# Fitting a nanobody to a mixed oily and charged surface

The target, an integrase SAM-like N-terminal domain-containing protein from Nitrososphaerota, posed a problem of mixed chemistry. Its helices and loops placed hydrophobic side chains beside acidic and basic ones, so a binder had to cover the oily parts without stranding charges away from water.

Target sequence: MINQRSVIIFNHAISSESTKTGYLNELKRFKEFYKIRDYDSLTTIEPKKLNIMIEDYIMSRIGKAERSSLNHSLSALDLFFSMNDITLNFKKIKKTQKQSCRC

Starting nanobody (118 residues): QVQLQESGGGLVQAGGSLRLSCAASGYTDSIINMGWYRQAPGKEREFVAAISRYGSTKYADSVKGRFTISRDNAKNTVYLQMNSLKPEDTAVYYCAALVYRGLLEEYWGQGTQVTVSS

Here is the predicted structure of the unmutated complex.
């Protein structure tokens, strides 16, 4: 029985039992890939590190998983973290060297 | 949104080498990985190699040890070094980019022919 706060919050966003099961399986697979014991522990990871972890996880599945399966994984992860107030940003953020010379 | 331009294909003897290049332009900041697929006549397109923007790589078993994928971060370009080429490597090679912005999208180049003669 998954009784962790982050999963309870996540499940509130899902009305279909089949979607809950599918998305929970995706979260479990991700957590186990990184050998993280608790779902709540996922929510404490620094967001930039988390982005890297998700992208490396997707990389591990390239060539074996179909695109729809990869999208299902990303959809589950994206929903889980967003419901737990963690915004994932897959854009490369270019800090501030665009502080162009105002000379 | 994302454009991919391949180059470097051609005709080569078995045992030879080629280097393919793929330059990405457009909204490249949302690309999570880039890679190569290939399609031989009468066959389905198959995965060859991929590289993440953080440097992680993956290879199909059929090319592992012979092909090397790399990237030049400054140029948004990935390379496929193909060594010890076999006639079975003959195919059109396609560059692909995987983009995620809430929905997973794939972008493809036009393909470059690689022909390995015996």
């Amino acid at each position: 029985m998954i009784n962790q706060r982050s999963v309870i919050i996540f499940n509130h966003a899902i009305s279909s039992e089949s979607t809950k099961t599918g998305y929970l399986n995706e979260l479990k697979r991700f957590k186990e890939f990184y050998k993280i014991r608790d779902y709540d522990s996922l929510t404490t990871i620094e967001p930039k590190k988390l982005n890297i972890m998700i992208e490396d996880y997707i990389m591990s599945r390239i060539g074996k998983a179909e695109r729809s399966s990869l999208n299902h994984s990303l959809s589950a992860l994206d929903l889980f973290f967003s419901m737990n107030d963690i915004t994932l940003n897959f854009k490369k953020i270019k800090k501030t060297q665009k502080q162009s010379c105002r000379c | 949104q994302v454009q991919l331009q391949e180059s470097g294909g051609g005709l080569v003897q078995a045992g030879g080498s080629l280097r393919l290049s793929c330059a990405a332009s457009g909204y490249t900041d949302s690309i999570i990985n880039m890679g190569w697929y290939r399609q031989a006549p009468g066959k389905e397109r198959e995965f060859v190699a991929a590289i993440s923007r953080y440097g992680s790589t993956k290879y199909a078993d059929s090319v592992k040890g012979r092909f090397t994928i790399s990237r030049d971060n400054a140029k948004n370009t990935v390379y496929l070094q193909m060594n010890s080429l076999k006639p079975e490597d003959t195919a059109v090679y396609y560059c692909a980019a995987l983009v995620y912005r809430g929905l997973l999208e794939e972008y493809w180049g036009q393909g470059t022919q690689v022909t390995v003669s015996s």

Every structure and outcome here was computed, and none was checked by experiment. Residues are numbered sequentially along each chain, not by an antibody scheme.

At the start, the nanobody's first binding loop, CDR1, lay near target Phe90 and Lys92. CDR2 faced target Glu55, Asp56 and Met59, while CDR3 reached the stretch from target Ile62 to Asp78. Each variant was made from the running best and compared with it.

## 1. Y54F

Binding-wise, the Y54F variant was predicted to be essentially unchanged, and it was not kept. In CDR2, phenylalanine rested against target Ile52 and Glu55 just as tyrosine had, suggesting that the hydroxyl added little in this design.

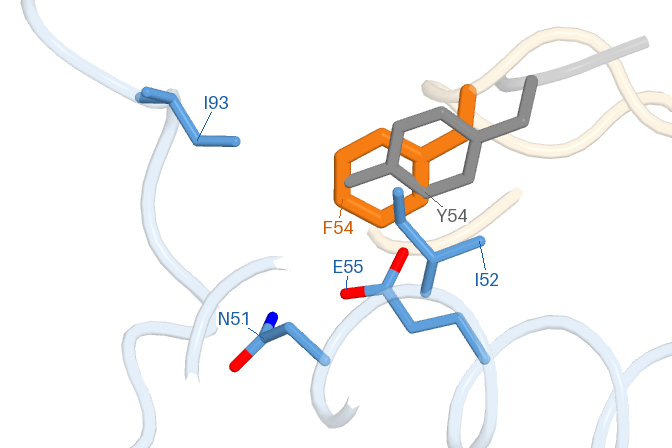
Y54F near target Ile52 and Glu55, with the old side chain gray, the new one orange and target residues blue. The close-ups each come from a single predicted structure, whose polar contacts are dashed; some don't hold up in repeat predictions, and the text doesn't count them.

## 2. T28I, I32L, Y100R and E106R

The T28I/I32L/Y100R/E106R form was predicted to grip the target far less tightly, and it was dropped. No reliable binding arrangement emerged. Binder Tyr100 had covered target Leu74 and Phe90 and hydrogen-bonded to target Asp78. Arginine might suit that acid yet fit its oily neighbours poorly, though the blame could not be assigned to one replacement.

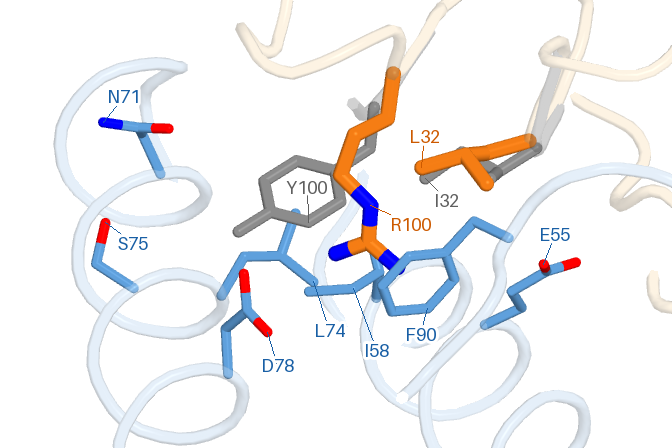
Y100R and I32L overlaid on the earlier pose, near target Glu55, Leu74, Asp78 and Phe90.

## 3. I32L

For the I32L variant, the predicted affinity improved, making it the running best. In CDR1, isoleucine had touched target Glu55 and Phe90, whereas leucine kept only Phe90. Binder Ser52 now met target Met59, and binder Arg53 settled against target Glu55. Moving the side chain's branch outward may have let these neighbours seat better.

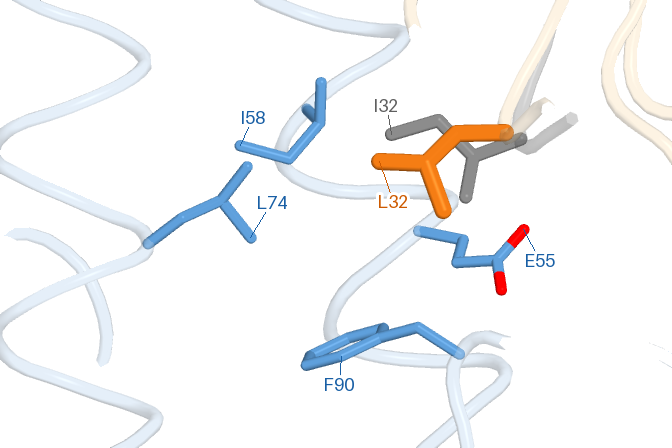
I32L near target Glu55 and Phe90.

## 4. N33S, S52N, Y100R and E106R

In a phrase, the prediction for N33S/S52N/Y100R/E106R was much worse, and the variant was discarded. Its placement on the target was uncertain. Binder Asn33 and Ser52 had both touched target Met59, but the two new CDR3 arginines, shared with variant 2, were also suspects.

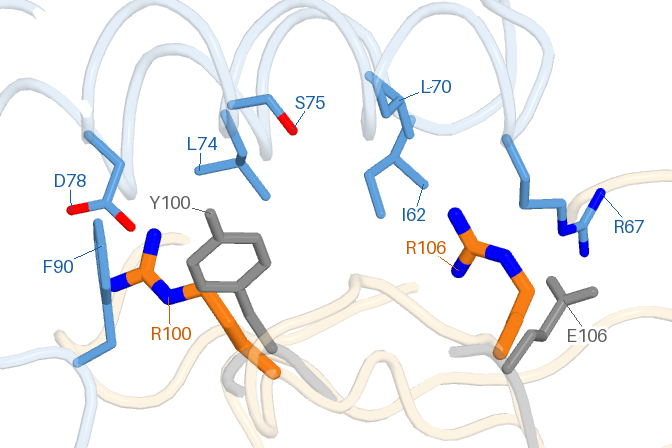
Y100R and E106R overlaid on the earlier pose, near target Arg67, Leu74, Asp78 and Phe90.

## 5. E106R

For the E106R variant, the modelled interface bound no differently, so the running best stood. In CDR3, glutamate had leaned on target Arg67, while arginine only grazed it and target Ile62 and Leu70. Tolerance of this charge reversal shifted suspicion for variants 2 and 4 toward Y100R.

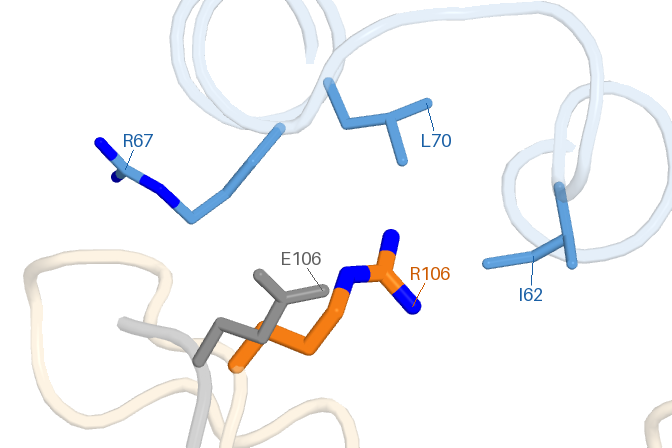
E106R near target Ile62, Arg67 and Leu70.

## 6. D29N, S52K, Y54F and K58I

Following D29N, S52K, Y54F and K58I, the complex showed severely impaired predicted binding, and none was retained. The model found no dependable pose. Binder Lys58 had hydrogen-bonded to the backbone of target Ser60 and Ile62, which an isoleucine side chain cannot do. A long lysine at binder position 52 might also have crowded target Met59.

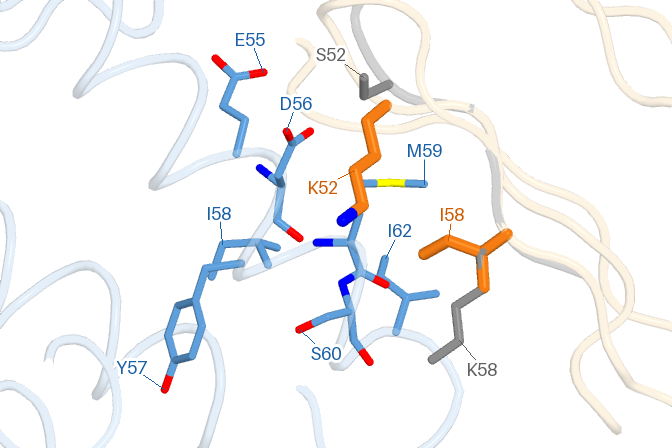
K58I and S52K overlaid on the earlier pose, near target Asp56, Met59, Ser60 and Ile62.

## 7. T28I, S30D, N33A and S52N

Binding-wise, the T28I/S30D/N33A/S52N variant was predicted to be improved, and it became the running best. Binder Ser30 had only skimmed target Phe90 and Lys91, but aspartate formed a salt bridge with that lysine. Binder Asn52 kept serine's contact with target Met59 and added a hydrogen bond to target Asp56. Binder Tyr54 also gained one to target Glu55.

Binder Ala33 touched target Met59 more lightly than asparagine had, and position 28 still made no lasting contact. The new polar pairings plausibly explained the gain, although no replacement was tested alone.

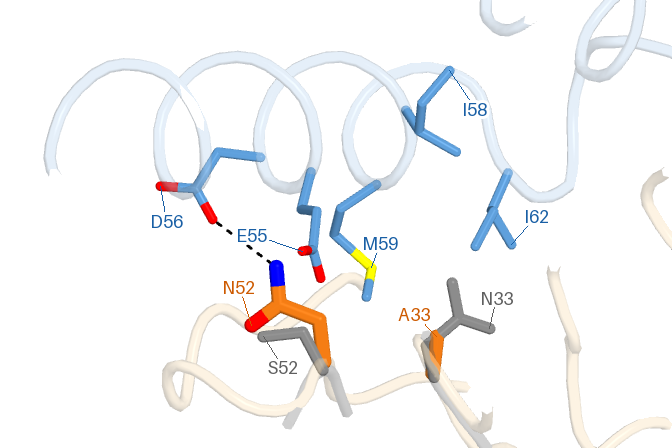
S52N and N33A near target Asp56, Met59 and Ile62.

## 8. Y100K

The Y100K form was predicted to hold the target far less tightly and was rejected. Lysine still lay against target Leu74 and Phe90 but lost tyrosine's hydrogen bond to target Asp78. The binder shifted, pulling its framework Phe47 off target Ile62 and Gly63. An opposite charge apparently could not substitute for a rigid ring with a well-placed hydroxyl.

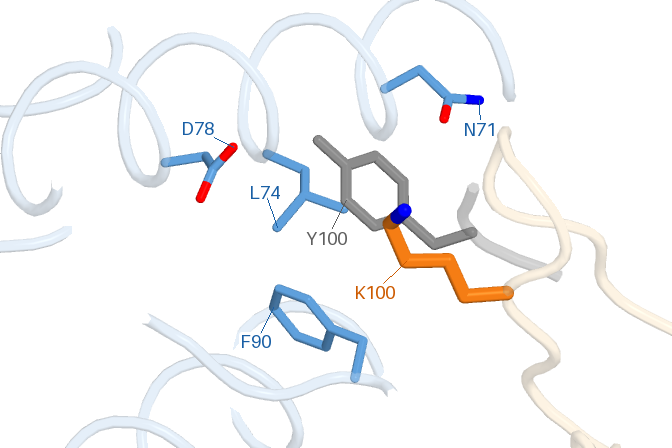
Y100K near target Leu74, Asp78 and Phe90.

## 9. D29T, Y54E, S56G and L103T

For the D29T/Y54E/S56G/L103T variant, the computed affinity declined sharply, and it was set aside. No convincing complex was modelled. Glutamate at binder position 54 risked repelling target Glu55, and glycine removed the hydroxyl with which binder Ser56 could bond to target Asp56. Either might have contributed.

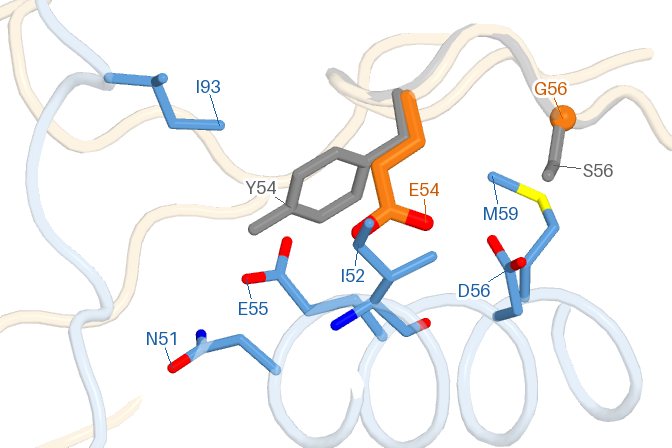
Y54E and S56G overlaid on the earlier pose, near target Ile52, Glu55 and Asp56.

## 10. R53Y

Summed up briefly, R53Y was predicted to be far worse, so arginine stayed. In CDR2, Arg53 had formed a salt bridge with target Glu55, hydrogen-bonded to the backbone of target Asn89 and Lys91, and lain against target Phe90. Tyrosine instead met target Lys92 and Ile93 in a shifted pose. A neutral ring seemed unable to link the acidic helix to that loop.

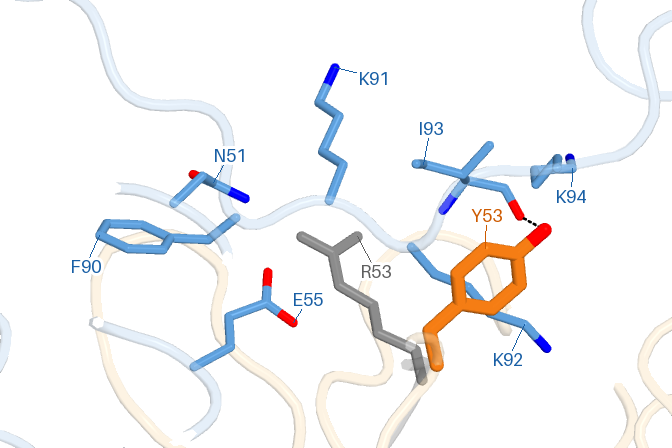
R53Y near target Glu55, Phe90, Lys91, Lys92 and Ile93.

## 11. E106D

For the E106D variant, the interface was expected to bind about as well as before, and it was not adopted. The shorter acid gained a salt bridge with target Arg67, but binder Asp29 lost its hold on target Lys92. Gain and loss may have cancelled, or, as E106R suggested, charge here mattered little.

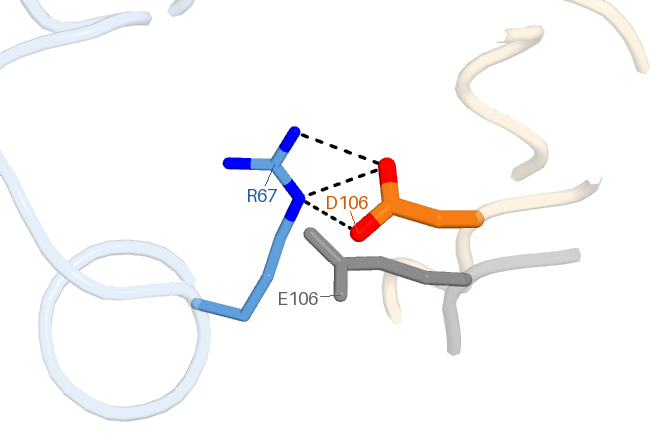
E106D beside target Arg67.

## 12. R53K

Following R53K, the complex showed greatly impaired predicted binding, and the running best remained. Lysine preserved the charge, yet no trustworthy pose resulted. Arginine's broad, flat guanidinium group can donate hydrogen bonds in several directions, which probably let it engage target Glu55 and the loop backbone together.

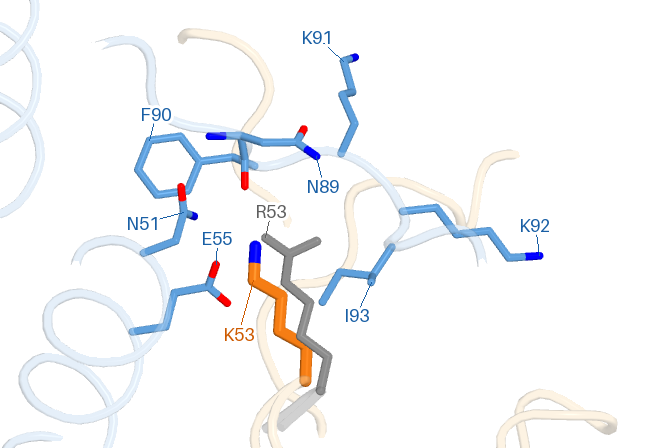
R53K overlaid on the earlier pose, near target Glu55, Asn89, Phe90 and Lys91.

## 13. D29G, D30N, L32A and S56N

Binding-wise, the D29G/D30N/L32A/S56N variant was predicted to be badly impaired, and it went no further. Binder Asn56 preserved the hydrogen bond to target Asp56, but CDR1 let go of its partners. Its Gly29 left target Lys92, its Asn30 lost the salt bridge to target Lys91, and its Ala32 no longer reached target Phe90. As the pose moved, binder Arg53 also lost that loop, suggesting that CDR1 had helped position it.

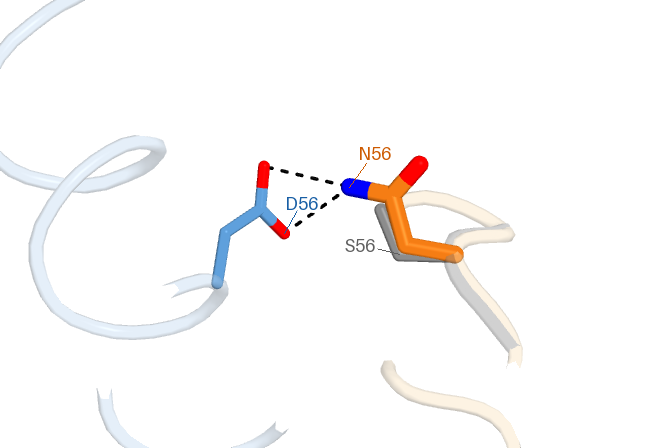
S56N beside target Asp56, with the old binder overlaid on the new pose.

## 14. L98V

The L98V form was predicted to grip the target much more loosely and was not retained. In CDR3, leucine had contacted target Ile62, and valine additionally touched target Ile58 and Met59. However, the binder shifted, parting its Asp29 from target Lys92 and its Phe47 from target Ile62. Leucine's longer reach may have set the spacing that these contacts needed.

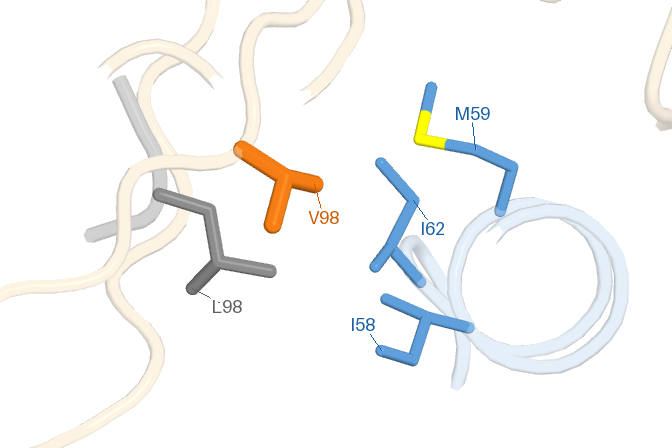
L98V near target Ile58, Met59 and Ile62.

## 15. G102T

For the G102T variant, the predicted affinity declined, so glycine stayed. Glycine had brushed target Asn71, whereas threonine found no steady partner. Further away, binder Asp29 lost target Lys92, and binder Arg53 lost its bond to target Asn89. The local contacts did not explain this, though CDR3 may have relied on glycine's backbone freedom.

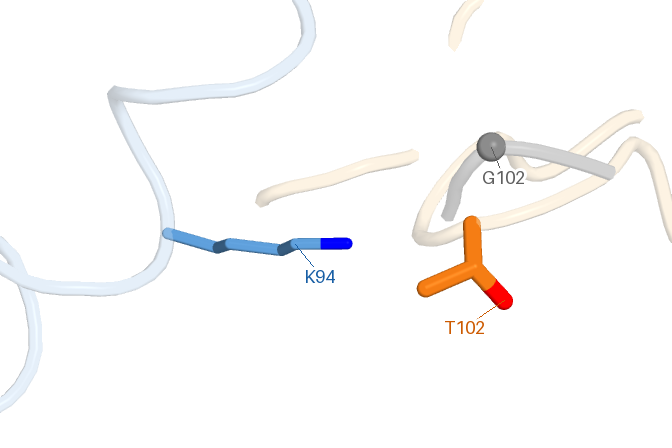
G102T with target Lys94.

## 16. L103F

In a word, the prediction for L103F was neutral, and leucine was kept. Both side chains only skimmed target Asn71, so the larger ring apparently found no extra surface to cover from this CDR3 position.

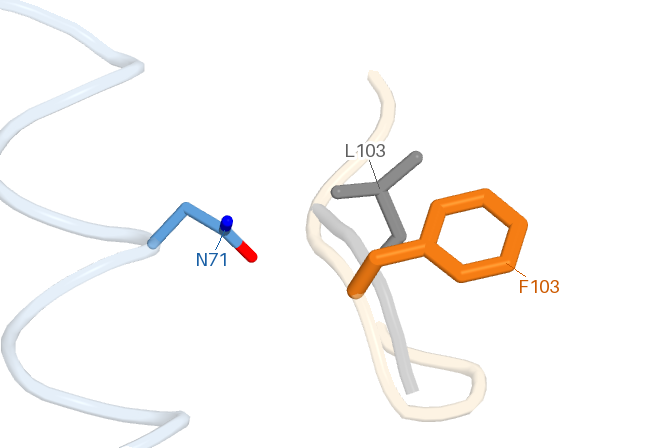
L103F beside target Asn71.

## 17. D30E

For the D30E variant, the modelled interface bound about the same, leaving the running best in place. Glutamate stayed against target Lys91 but lacked aspartate's salt bridge. That particular bond therefore seemed dispensable, at least with an acid still nearby.

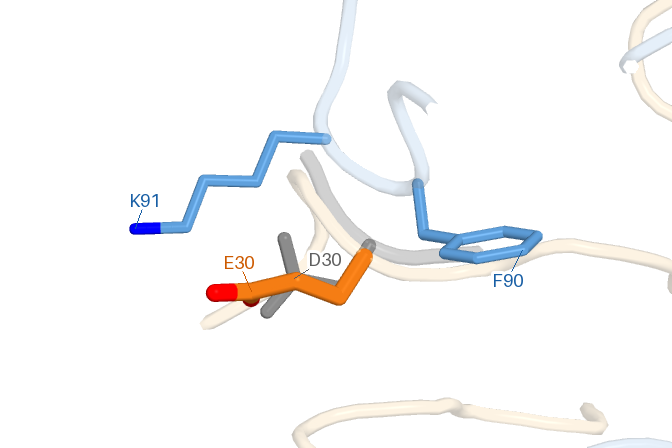
D30E near target Phe90 and Lys91.

## 18. A33G

Following A33G, the complex showed impaired predicted binding, and alanine was retained. Its methyl group had lightly touched target Met59 and Ile62, while glycine grazed only the methionine. The binder shifted, and its Phe47 left target Ile62 and Gly63. The methyl may have filled a small gap or steadied the end of CDR1.

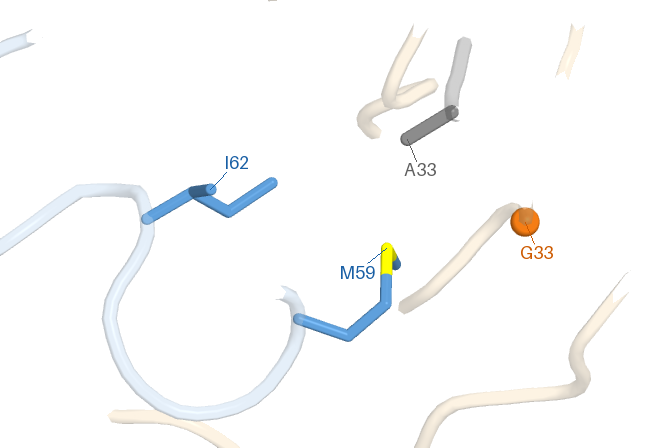
A33G near target Met59 and Ile62.

## 19. R53W, K58Q, Y100L and E106R

Binding-wise, the R53W/K58Q/Y100L/E106R variant was predicted to be far weaker, and it was rejected. Binder Trp53 hydrogen-bonded to target Glu55 but lacked arginine's salt bridge and backbone bonds. Binder Gln58 kept only the bond to target Ser60, and binder Leu100 retained target Phe90 but lost Leu74 and Asp78. Binder Arg106 still met target Arg67. Several weakened anchors probably shared the blame.

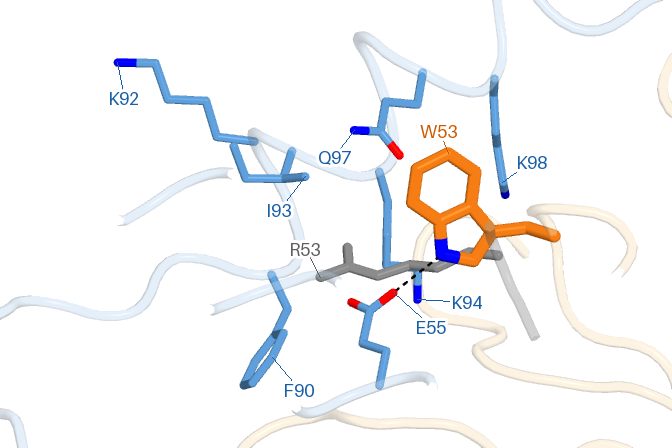
R53W near target Glu55, Phe90, Lys92 and Ile93.

## The resulting design

The overall best was variant 7, carrying T28I, S30D, I32L, N33A and S52N. It was predicted to bind far better than the starting nanobody, with moderate confidence in the modelled interface.

Final sequence: QVQLQESGGGLVQAGGSLRLSCAASGYIDDILAMGWYRQAPGKEREFVAAINRYGSTKYADSVKGRFTISRDNAKNTVYLQMNSLKPEDTAVYYCAALVYRGLLEEYWGQGTQVTVSS

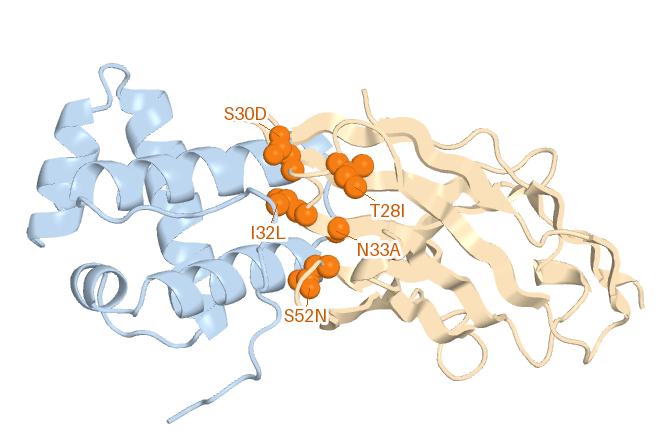
The whole final complex, with the target pale blue, the binder pale orange and side chains that differ from the start as orange spheres.

## What this target wants

The predictions favored side chains that served oily and polar neighbours at once. Binder Arg53 joined target Glu55 to the loop around Phe90, and binder Tyr100 covered target Leu74 and Phe90 while bonding to Asp78. Leucine was preferred at binder positions 32 and 98, against target Phe90 and Ile62 respectively. Alanine outdid glycine at binder position 33, and glycine outdid threonine at 102.

The favored design also offered binder Asn52 and Ser56 to target Asp56, binder Lys58 to the backbone of target Ser60 and Ile62, and an acid at binder position 30 to target Lys91. Support for these pairings came mainly from grouped replacements. Binder positions 103 and 106 tolerated the alternatives tried singly.

The predictions argued against replacing binder Arg53 or Tyr100, even with a seemingly suitable positive charge, and against trimming the side chains at binder positions 33 and 98. New contacts were no guarantee of progress when the whole binder had to shift to make them.